# Designing a Minibinder for a Greasy, Positively Charged Face of a CoA-Binding Protein

The target is a CoA-binding protein from Alphaproteobacteria, and the site on it poses a mixed problem. One part is greasy: target residues Leu6, Leu9 and Leu10 sit on a helix near the start of the chain, and Ala67, Ala68, Phe69 and Val70 form an exposed strand. Around them lie positive charges, from target Arg4, Arg8, Lys11 and Arg25. A binder has to cover the apolar surface without mishandling the charge beside it. All structures and outcomes described here are computed, and none has been measured in a laboratory.

Target sequence: MTPRPLDRLLKPQTIAVFGGREARRVIEQCDRMGFAGEIWPVHPKLDEVLGRSCYRSVSDLPQAPDAAFV

The starting design is an 89-residue minibinder. Its strand 1 pairs backbone to backbone with the target strand, through binder Thr6 to target Val70 and binder Ile8 to target Ala68. Its helix 4 lies over target Gln29, Cys30, Met33 and Phe69. Binder Glu36 and Glu76 form salt bridges with target Arg4, and binder Lys5 forms one with target Glu22.

Starting design: SNFSKTFIFRGGKLSASMKNGRPRVTLEAKDFSEEEKKAIIELAVAVMLSGESVEKIMEKVLSKYSKSIAKDIRGEQLIKLILKSLANQ

The two are predicted to dock like this:
């Protein structure tokens, strides 16, 4: 008997990733894995990472992310 | 090389650092059993120290755990993303 639902455990719909290089790597890995969640790059100056617009800081995110890579 | 990374998620946090070739991993994860947390910490340490692929390391490490634990961890896409991030350091 499975102790928890598989499709909702640690499957974030949004991940904030701090840094341009780190966000690029996460986006690439998500593409390889078929991960459907959104990646929100946070960077003080870059405008985009692999076609995704960057937020300047955590306060500029549209909502609290489900996970953060810091 | 030295680094420090923190991965925040629902119900927990994984902190990983490398100093002078010595890894340190802590894990808070209220949605996982103690045995699952032990397996995840072992995976994190292994990917930080090994040049093998994350997939190969997962096969080796999880073979030491029950099929149920291995299945639950393999089903966690976020854990795999964290491991890949650590392996790229």
């Amino acid at each position: 008997m499975t102790p928890r639902p598989l499709d909702r455990l640690l499957k974030p719909q949004t991940i904030a990733v701090f840094g341009g290089r780190e966000a690029r790597r996460v986006i690439e890995q998500c593409d390889r894995m078929g991960f459907a969640g959104e990646i929100w790059p946070v960077h003080p100056k870059l405008d985009e990472v692999l076609g995704r617009s960057c937020y300047r800081s955590v306060s500029d995110l549209p909502q609290a992310p489900d996970a953060a890579f810091v | 090389s030295n680094f420090s990374k923190t991965f925040i998620f629902r119900g927990g946090k994984l902190s990983a650092s490398m100093k002078n070739g010595r890894p340190r991993v802590t894990l808070e994860a209220k949605d996982f059993s103690e045995e699952e947390k032990k397996a995840i910490i072992e995976l994190a340490v292994a990917v930080m120290l090994s040049g093998e692929s994350v997939e190969k390391i997962m096969e080796k490490v999880l073979s030491k755990y029950s099929k149920s634990i291995a299945k639950d961890i393999r089903g966690e896409q976020l854990i795999k993303l964290i491991l890949k991030s650590l392996a790229n350091q």

Each round tries one replacement on the working design, meaning the highest-ranked version so far. A replacement is carried forward only if it ranks higher.

Round 1. The replacement is Gln77Glu, in helix 4 of the binder. The predicted effect is neutral, and the working design stays as it was. Gln77 rests against target Met33 and Phe35, while Glu77 keeps only the contact with Phe35. The two side chains are nearly the same size, and the added negative charge has no positive partner among these contacts, which may be why little is gained.

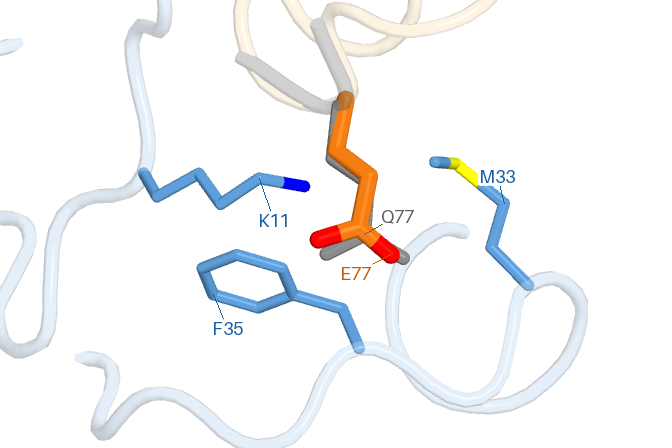
Close-up of Gln77Glu with target residues Lys11, Met33 and Phe35; the old side chain is gray, the new one orange and the target's residues blue. These views use one predicted model apiece and draw its polar contacts as dashes; only those that persist from model to model count as bonds in the text.

Round 2. Next comes Asn88Glu, in the loop after the binder's helix 4. It ranks level with the working design, which is kept. Asn88 lies against target Arg25 and bonds to it through its own backbone. Glu88 preserves both interactions and adds a hydrogen bond to target Gln29, and elsewhere binder Asp31 picks up a contact with target Arg8. A negative charge near Arg25 looks sensible on paper, yet the contacts don't explain why the additions bring no predicted benefit.

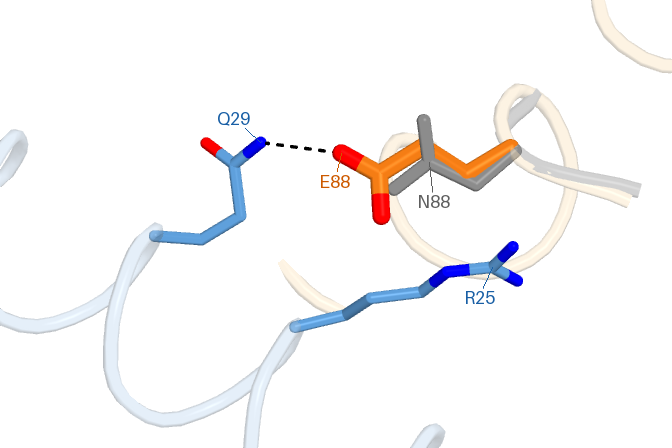
Close-up of Asn88Glu with target residues Arg25 and Gln29.

Round 3. In strand 1 of the binder, Ile8 is exchanged for valine: Ile8Val. The modelled interface neither improves nor deteriorates, so isoleucine remains. The main interaction here is the backbone pairing with target Ala68, and it is present with either residue. Since both side chains are apolar and differ little in size, a level result is probably what such a mild change should give.

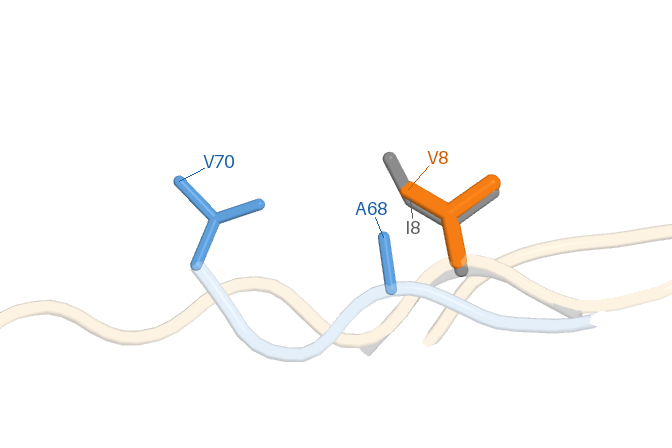
Close-up of Ile8Val with target residues Ala68 and Val70.

Round 4. Leu81Val trims a side chain in the middle of the binder's helix 4. The modelled interface deteriorates greatly, and the replacement is dropped. Leu81 touches target Gln29, Cys30, Met33 and Phe69. With Val81 the model can't settle on a trustworthy placement of the binder, so there are no new contacts worth comparing. Both residues are apolar, so loss of greasy character is not the explanation; the position seems sensitive to side-chain shape or size.

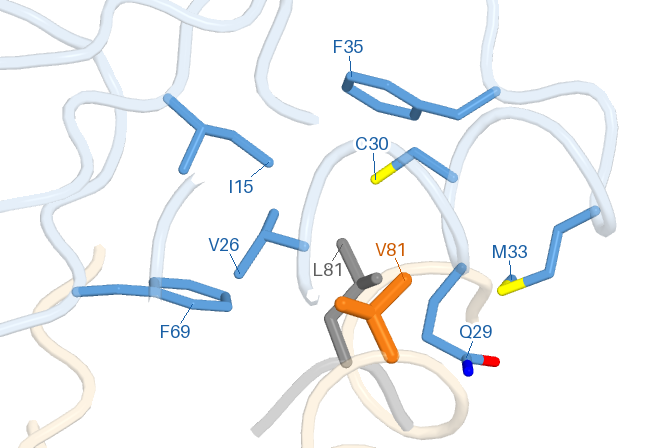
Close-up of Leu81Val with target residues Ile15, Val26, Gln29, Cys30, Met33, Phe35 and Phe69.

Round 5. The replacement is Asp31Glu, in a loop of the binder. It makes neither a better nor a poorer predicted binder, and Asp31 stays. Asp31 sits against target Leu9; the longer Glu31 makes only faint contact with target Leu6 and Leu9. The negative charge is the same in both, which may account for the small effect.

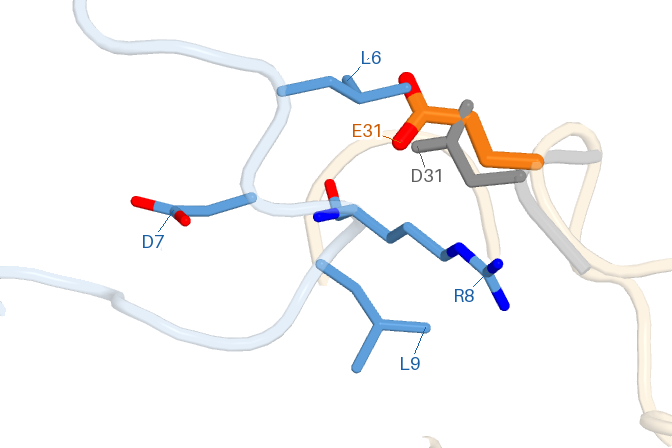
Close-up of Asp31Glu with target residues Leu6, Asp7, Arg8 and Leu9.

Round 6. Glu76Leu swaps a charged residue for a greasy one in the loop leading into the binder's helix 4. The variant ranks about the same, and the working design does not change. Glu76 has a salt bridge with target Arg4 and also lies against target Leu9 and Leu10. Leu76 gives up the salt bridge but keeps both leucine contacts. Elsewhere, two backbone pairings appear, from binder Arg10 to target Asp66 and from binder Gln77 to target Leu9. A plausible reading is that an apolar side chain beside two leucines offsets the lost charge pair.

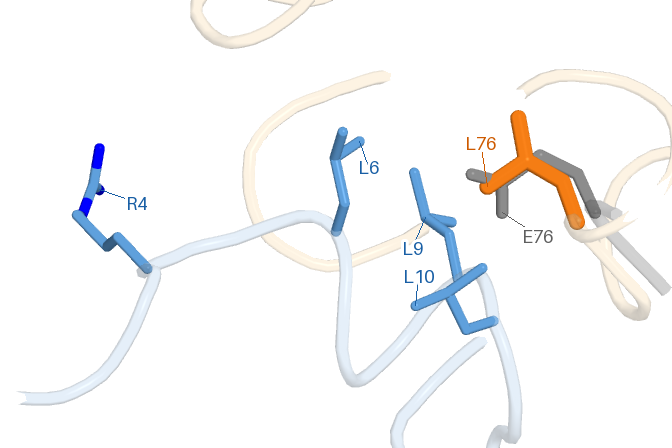
Close-up of Glu76Leu with target residues Arg4, Leu6, Leu9 and Leu10.

Round 7. Helix 4 of the binder is revisited with Leu81Ala. The predicted effect is positive, and Ala81 joins the working design. The smaller side chain still touches target Gln29 and Cys30 but no longer reaches Met33 or Phe69. The whole binder shifts: binder Phe7 gains target Leu9 and Ala67, binder Phe9 gains target Arg8, and binder Leu78 loses Ala67. Perhaps the small alanine lets the binder settle into this new position. Size alone can't be the full story, though, because valine, intermediate between leucine and alanine, fails badly.

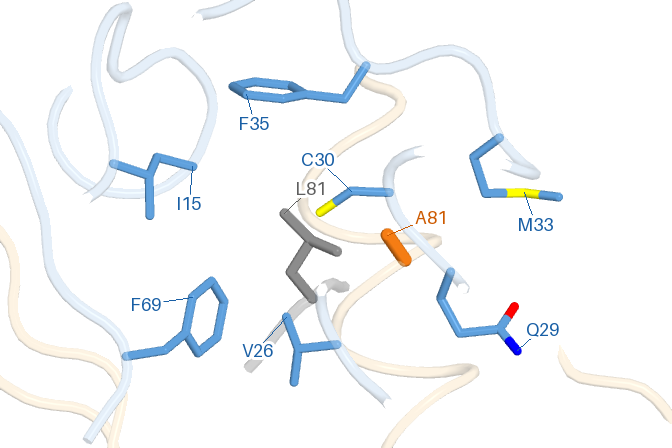
Close-up of Leu81Ala with target residues Ile15, Val26, Gln29, Cys30, Met33, Phe35 and Phe69.

Round 8. Glu36Lys reverses a charge in the binder's helix 1. It is a much poorer predicted binder, and Glu36 is retained. In the shifted working design, Glu36 lies against target Leu6 instead of pairing with Arg4. Lys36 has no lasting contact with the target, and the binder lands in a different pose. Target Arg4 and Arg8 make this neighbourhood positive, so a lysine here probably adds repulsion.

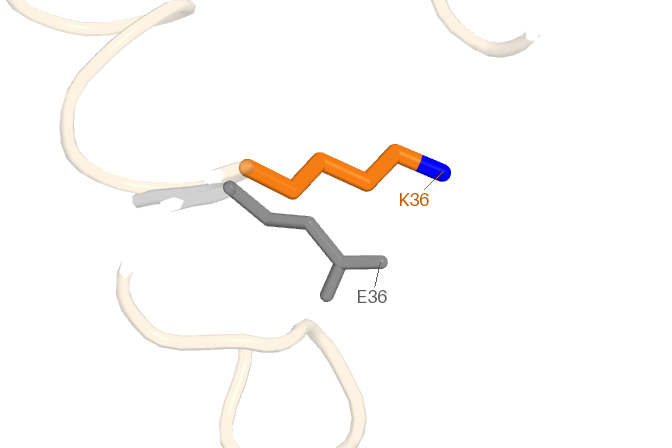
Close-up of Glu36Lys, with the old binder laid onto the new pose and no target residue close enough to be drawn.

Round 9. The replacement is Phe32Lys, in the same binder loop as Asp31. The variant ranks far lower, and phenylalanine stays. Phe32 covers target Pro5, Leu6 and Leu9, all apolar. Lys32 holds no steady contact, and again the binder is placed differently. The likely reason is that a charged, flexible chain is a poor substitute for an aromatic ring on a greasy patch.

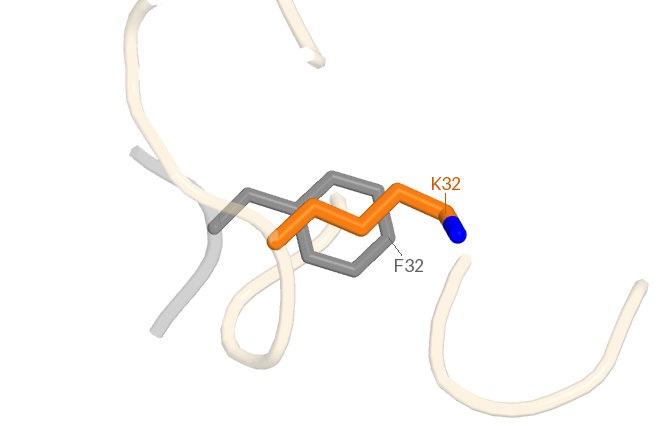
Close-up of Phe32Lys, with the old binder laid onto the new pose and no target residue close enough to be drawn.

Round 10. Ser68Gln lengthens a polar side chain in the binder's helix 3. The modelled interface improves, and Gln68 is carried forward. Ser68 has no steady contact with the target, and Gln68 only grazes target Arg4. The longer side chain may help by reaching toward that arginine, but so faint a contact hardly explains the gain.

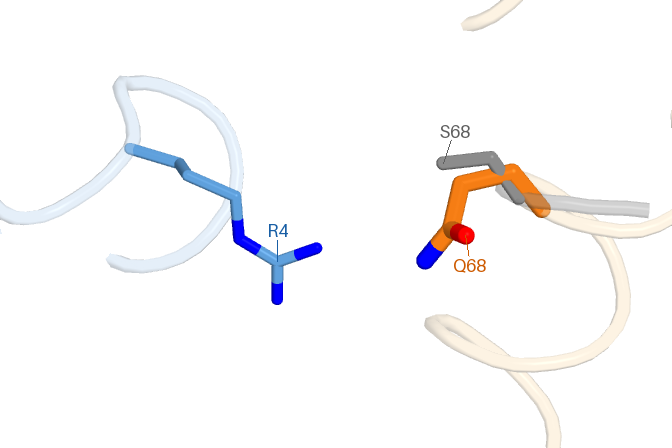
Close-up of Ser68Gln with target residue Arg4.

Round 11. At the position changed in round 7, the replacement is now Ala81Ser. The modelled interface deteriorates sharply, and Ala81 is kept. Ala81 touches target Gln29 and Cys30; Ser81 has no steady contact, and the binder moves to another pose. Serine is only slightly larger than alanine but brings a polar hydroxyl, which this tight spot may not accommodate. That can't explain the valine failure, so the position appears to be demanding in more than one way.

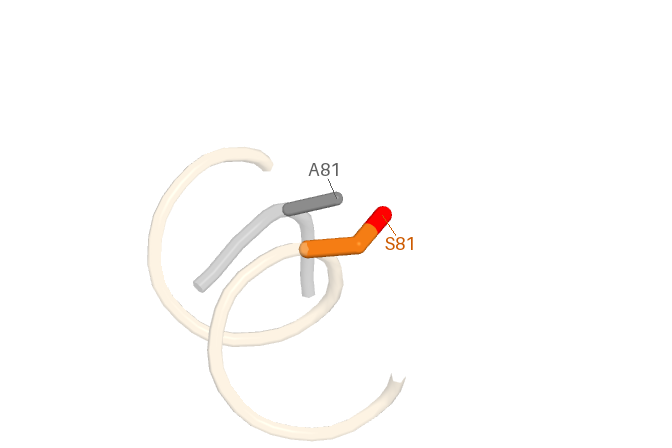
Close-up of Ala81Ser, with the old binder laid onto the new pose and no target residue close enough to be drawn.

Round 12. Leu49Glu places a charge in the binder's helix 1. The predicted effect is neutral, and the working design is unchanged. Neither residue has a steady contact with the target. The simplest inference is that position 49 lies outside the interface, so even a drastic change in chemistry there matters little to predicted binding.

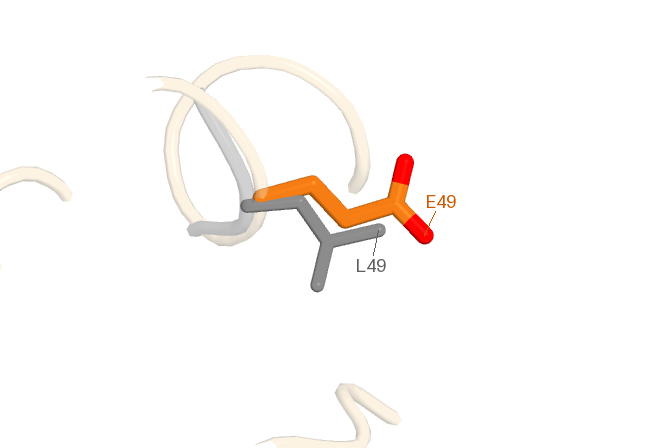
Close-up of Leu49Glu, with no target residue close enough to be drawn.

Round 13. Lys5Phe puts an aromatic ring in place of a charge on the binder's strand 1. It is a better predicted binder, and Phe5 enters the working design. Lys5 has a salt bridge with target Glu22 and lies against target Phe69, but its positive charge is also close to target Arg25. Phe5 gives up the salt bridge, keeps Phe69 and adds target Val26. Elsewhere, binder Gln89 loses a hydrogen bond to Arg25. Apolar contact with Val26 and Phe69, without a like charge near Arg25, plausibly outweighs both losses.

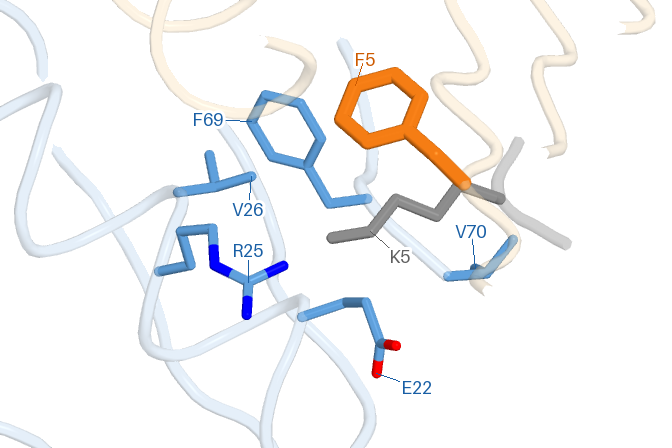
Close-up of Lys5Phe with target residues Glu22, Arg25, Val26, Phe69 and Val70.

Round 14. Position 76 returns with Glu76Lys. The predicted effect is strongly negative, and glutamate remains. In the current working design, Glu76 lies against target Leu10 and Lys11. With Lys76 the model gives no placement that can be trusted. A second lysine beside target Lys11 would be expected to repel it. That fits round 6, where uncharged leucine was tolerated, although that test was made on the starting design.

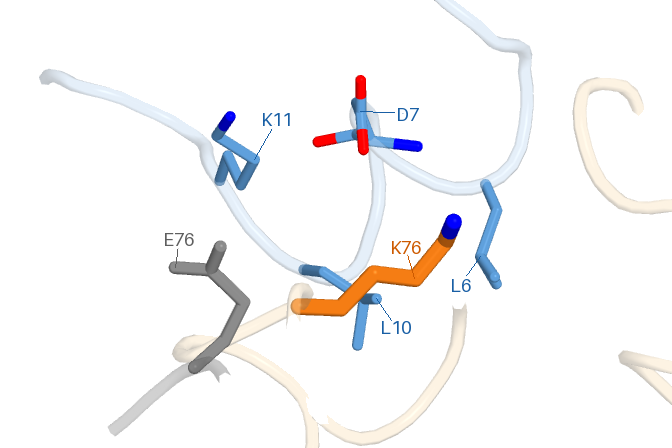
Close-up of Glu76Lys, with the variant laid onto the earlier design's pose and target residues Leu6, Asp7, Leu10 and Lys11 drawn.

Round 15. Asp72Asn removes a charge from the binder's helix 3 while barely changing the side chain's size. The variant ranks far lower, and Asp72 is kept. Asp72 forms a salt bridge with target Arg4. Asn72 is neutral and can't form one, and the model again finds no dependable placement. Because the two residues are so alike in size, the missing charge is the likely cause.

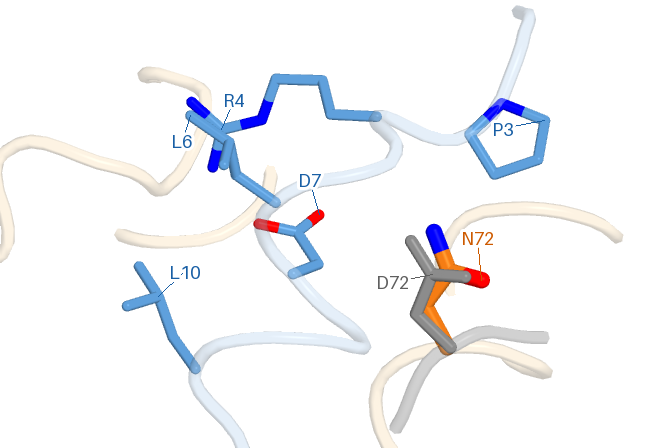
Close-up of Asp72Asn with target residues Pro3, Arg4, Leu6, Asp7 and Leu10.

Round 16. The replacement is Ser4Gln, at the beginning of the binder's strand 1. It ranks level with the working design, and Ser4 stays. Both side chains make only a glancing contact with target Glu22. Exchanging one neutral polar residue for another at the margin of the interface probably gives the model little to respond to.

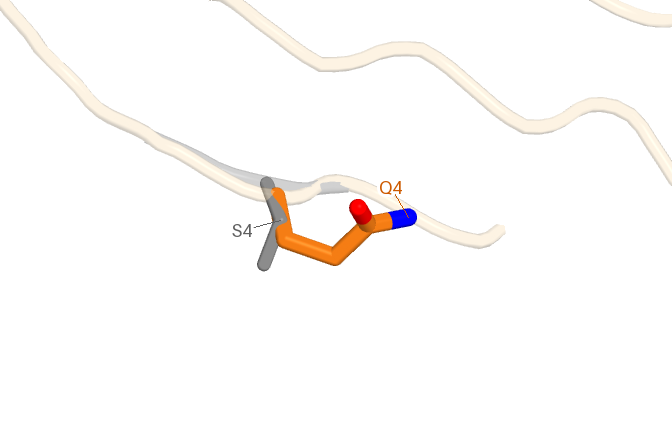
Close-up of Ser4Gln, with no target residue close enough to be drawn.

The highest-ranked design is therefore the one that emerged from round 13. It carries Leu81Ala, Ser68Gln and Lys5Phe, and it ranks far higher than the starting design, with a confidently predicted interface.

Final design: SNFSFTFIFRGGKLSASMKNGRPRVTLEAKDFSEEEKKAIIELAVAVMLSGESVEKIMEKVLSKYSKQIAKDIRGEQLIKAILKSLANQ

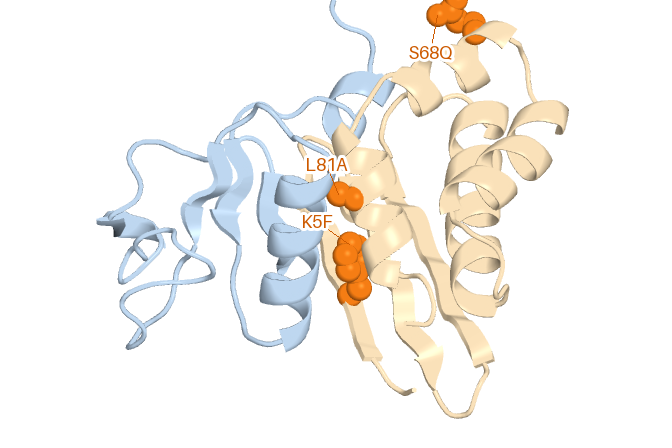
The whole final complex, with the target in pale blue, the binder in pale orange and the side chains that differ from the starting design as orange spheres.

What does this target want from a binder? The predictions favor apolar side chains over its greasy surface. On the binder, Phe32 covers target Pro5, Leu6 and Leu9, and Phe5 covers target Val26 and Phe69; lysine is the poorer choice at both positions. Binder Phe7, Phe9, Leu78, Ile79 and Ile82 also line this surface in the final model, but they were never varied, so their importance is only presumed.

Position 81 calls for alanine. Leucine ranks lower, and valine and serine do far worse, though valine was tried only before the binder shifted. No single property explains all four residues, so this spot deserves caution.

Near the target's positive N-terminal stretch, the predictions favor negative charge at two binder positions: Asp72, which pairs with target Arg4, and Glu36, where lysine fails. Position 76 is looser, accepting glutamate or, in the starting design, leucine, but not lysine. New positive charge in this area is the clearest thing to avoid. Gln68 is favored over serine for reasons the contacts leave unclear.

The replacements tried at binder positions 4, 8, 31, 49, 77 and 88 made little predicted difference. The backbone pairing of binder Thr6 and Ile8 with the target strand persists from the starting design to the final one, and is worth preserving.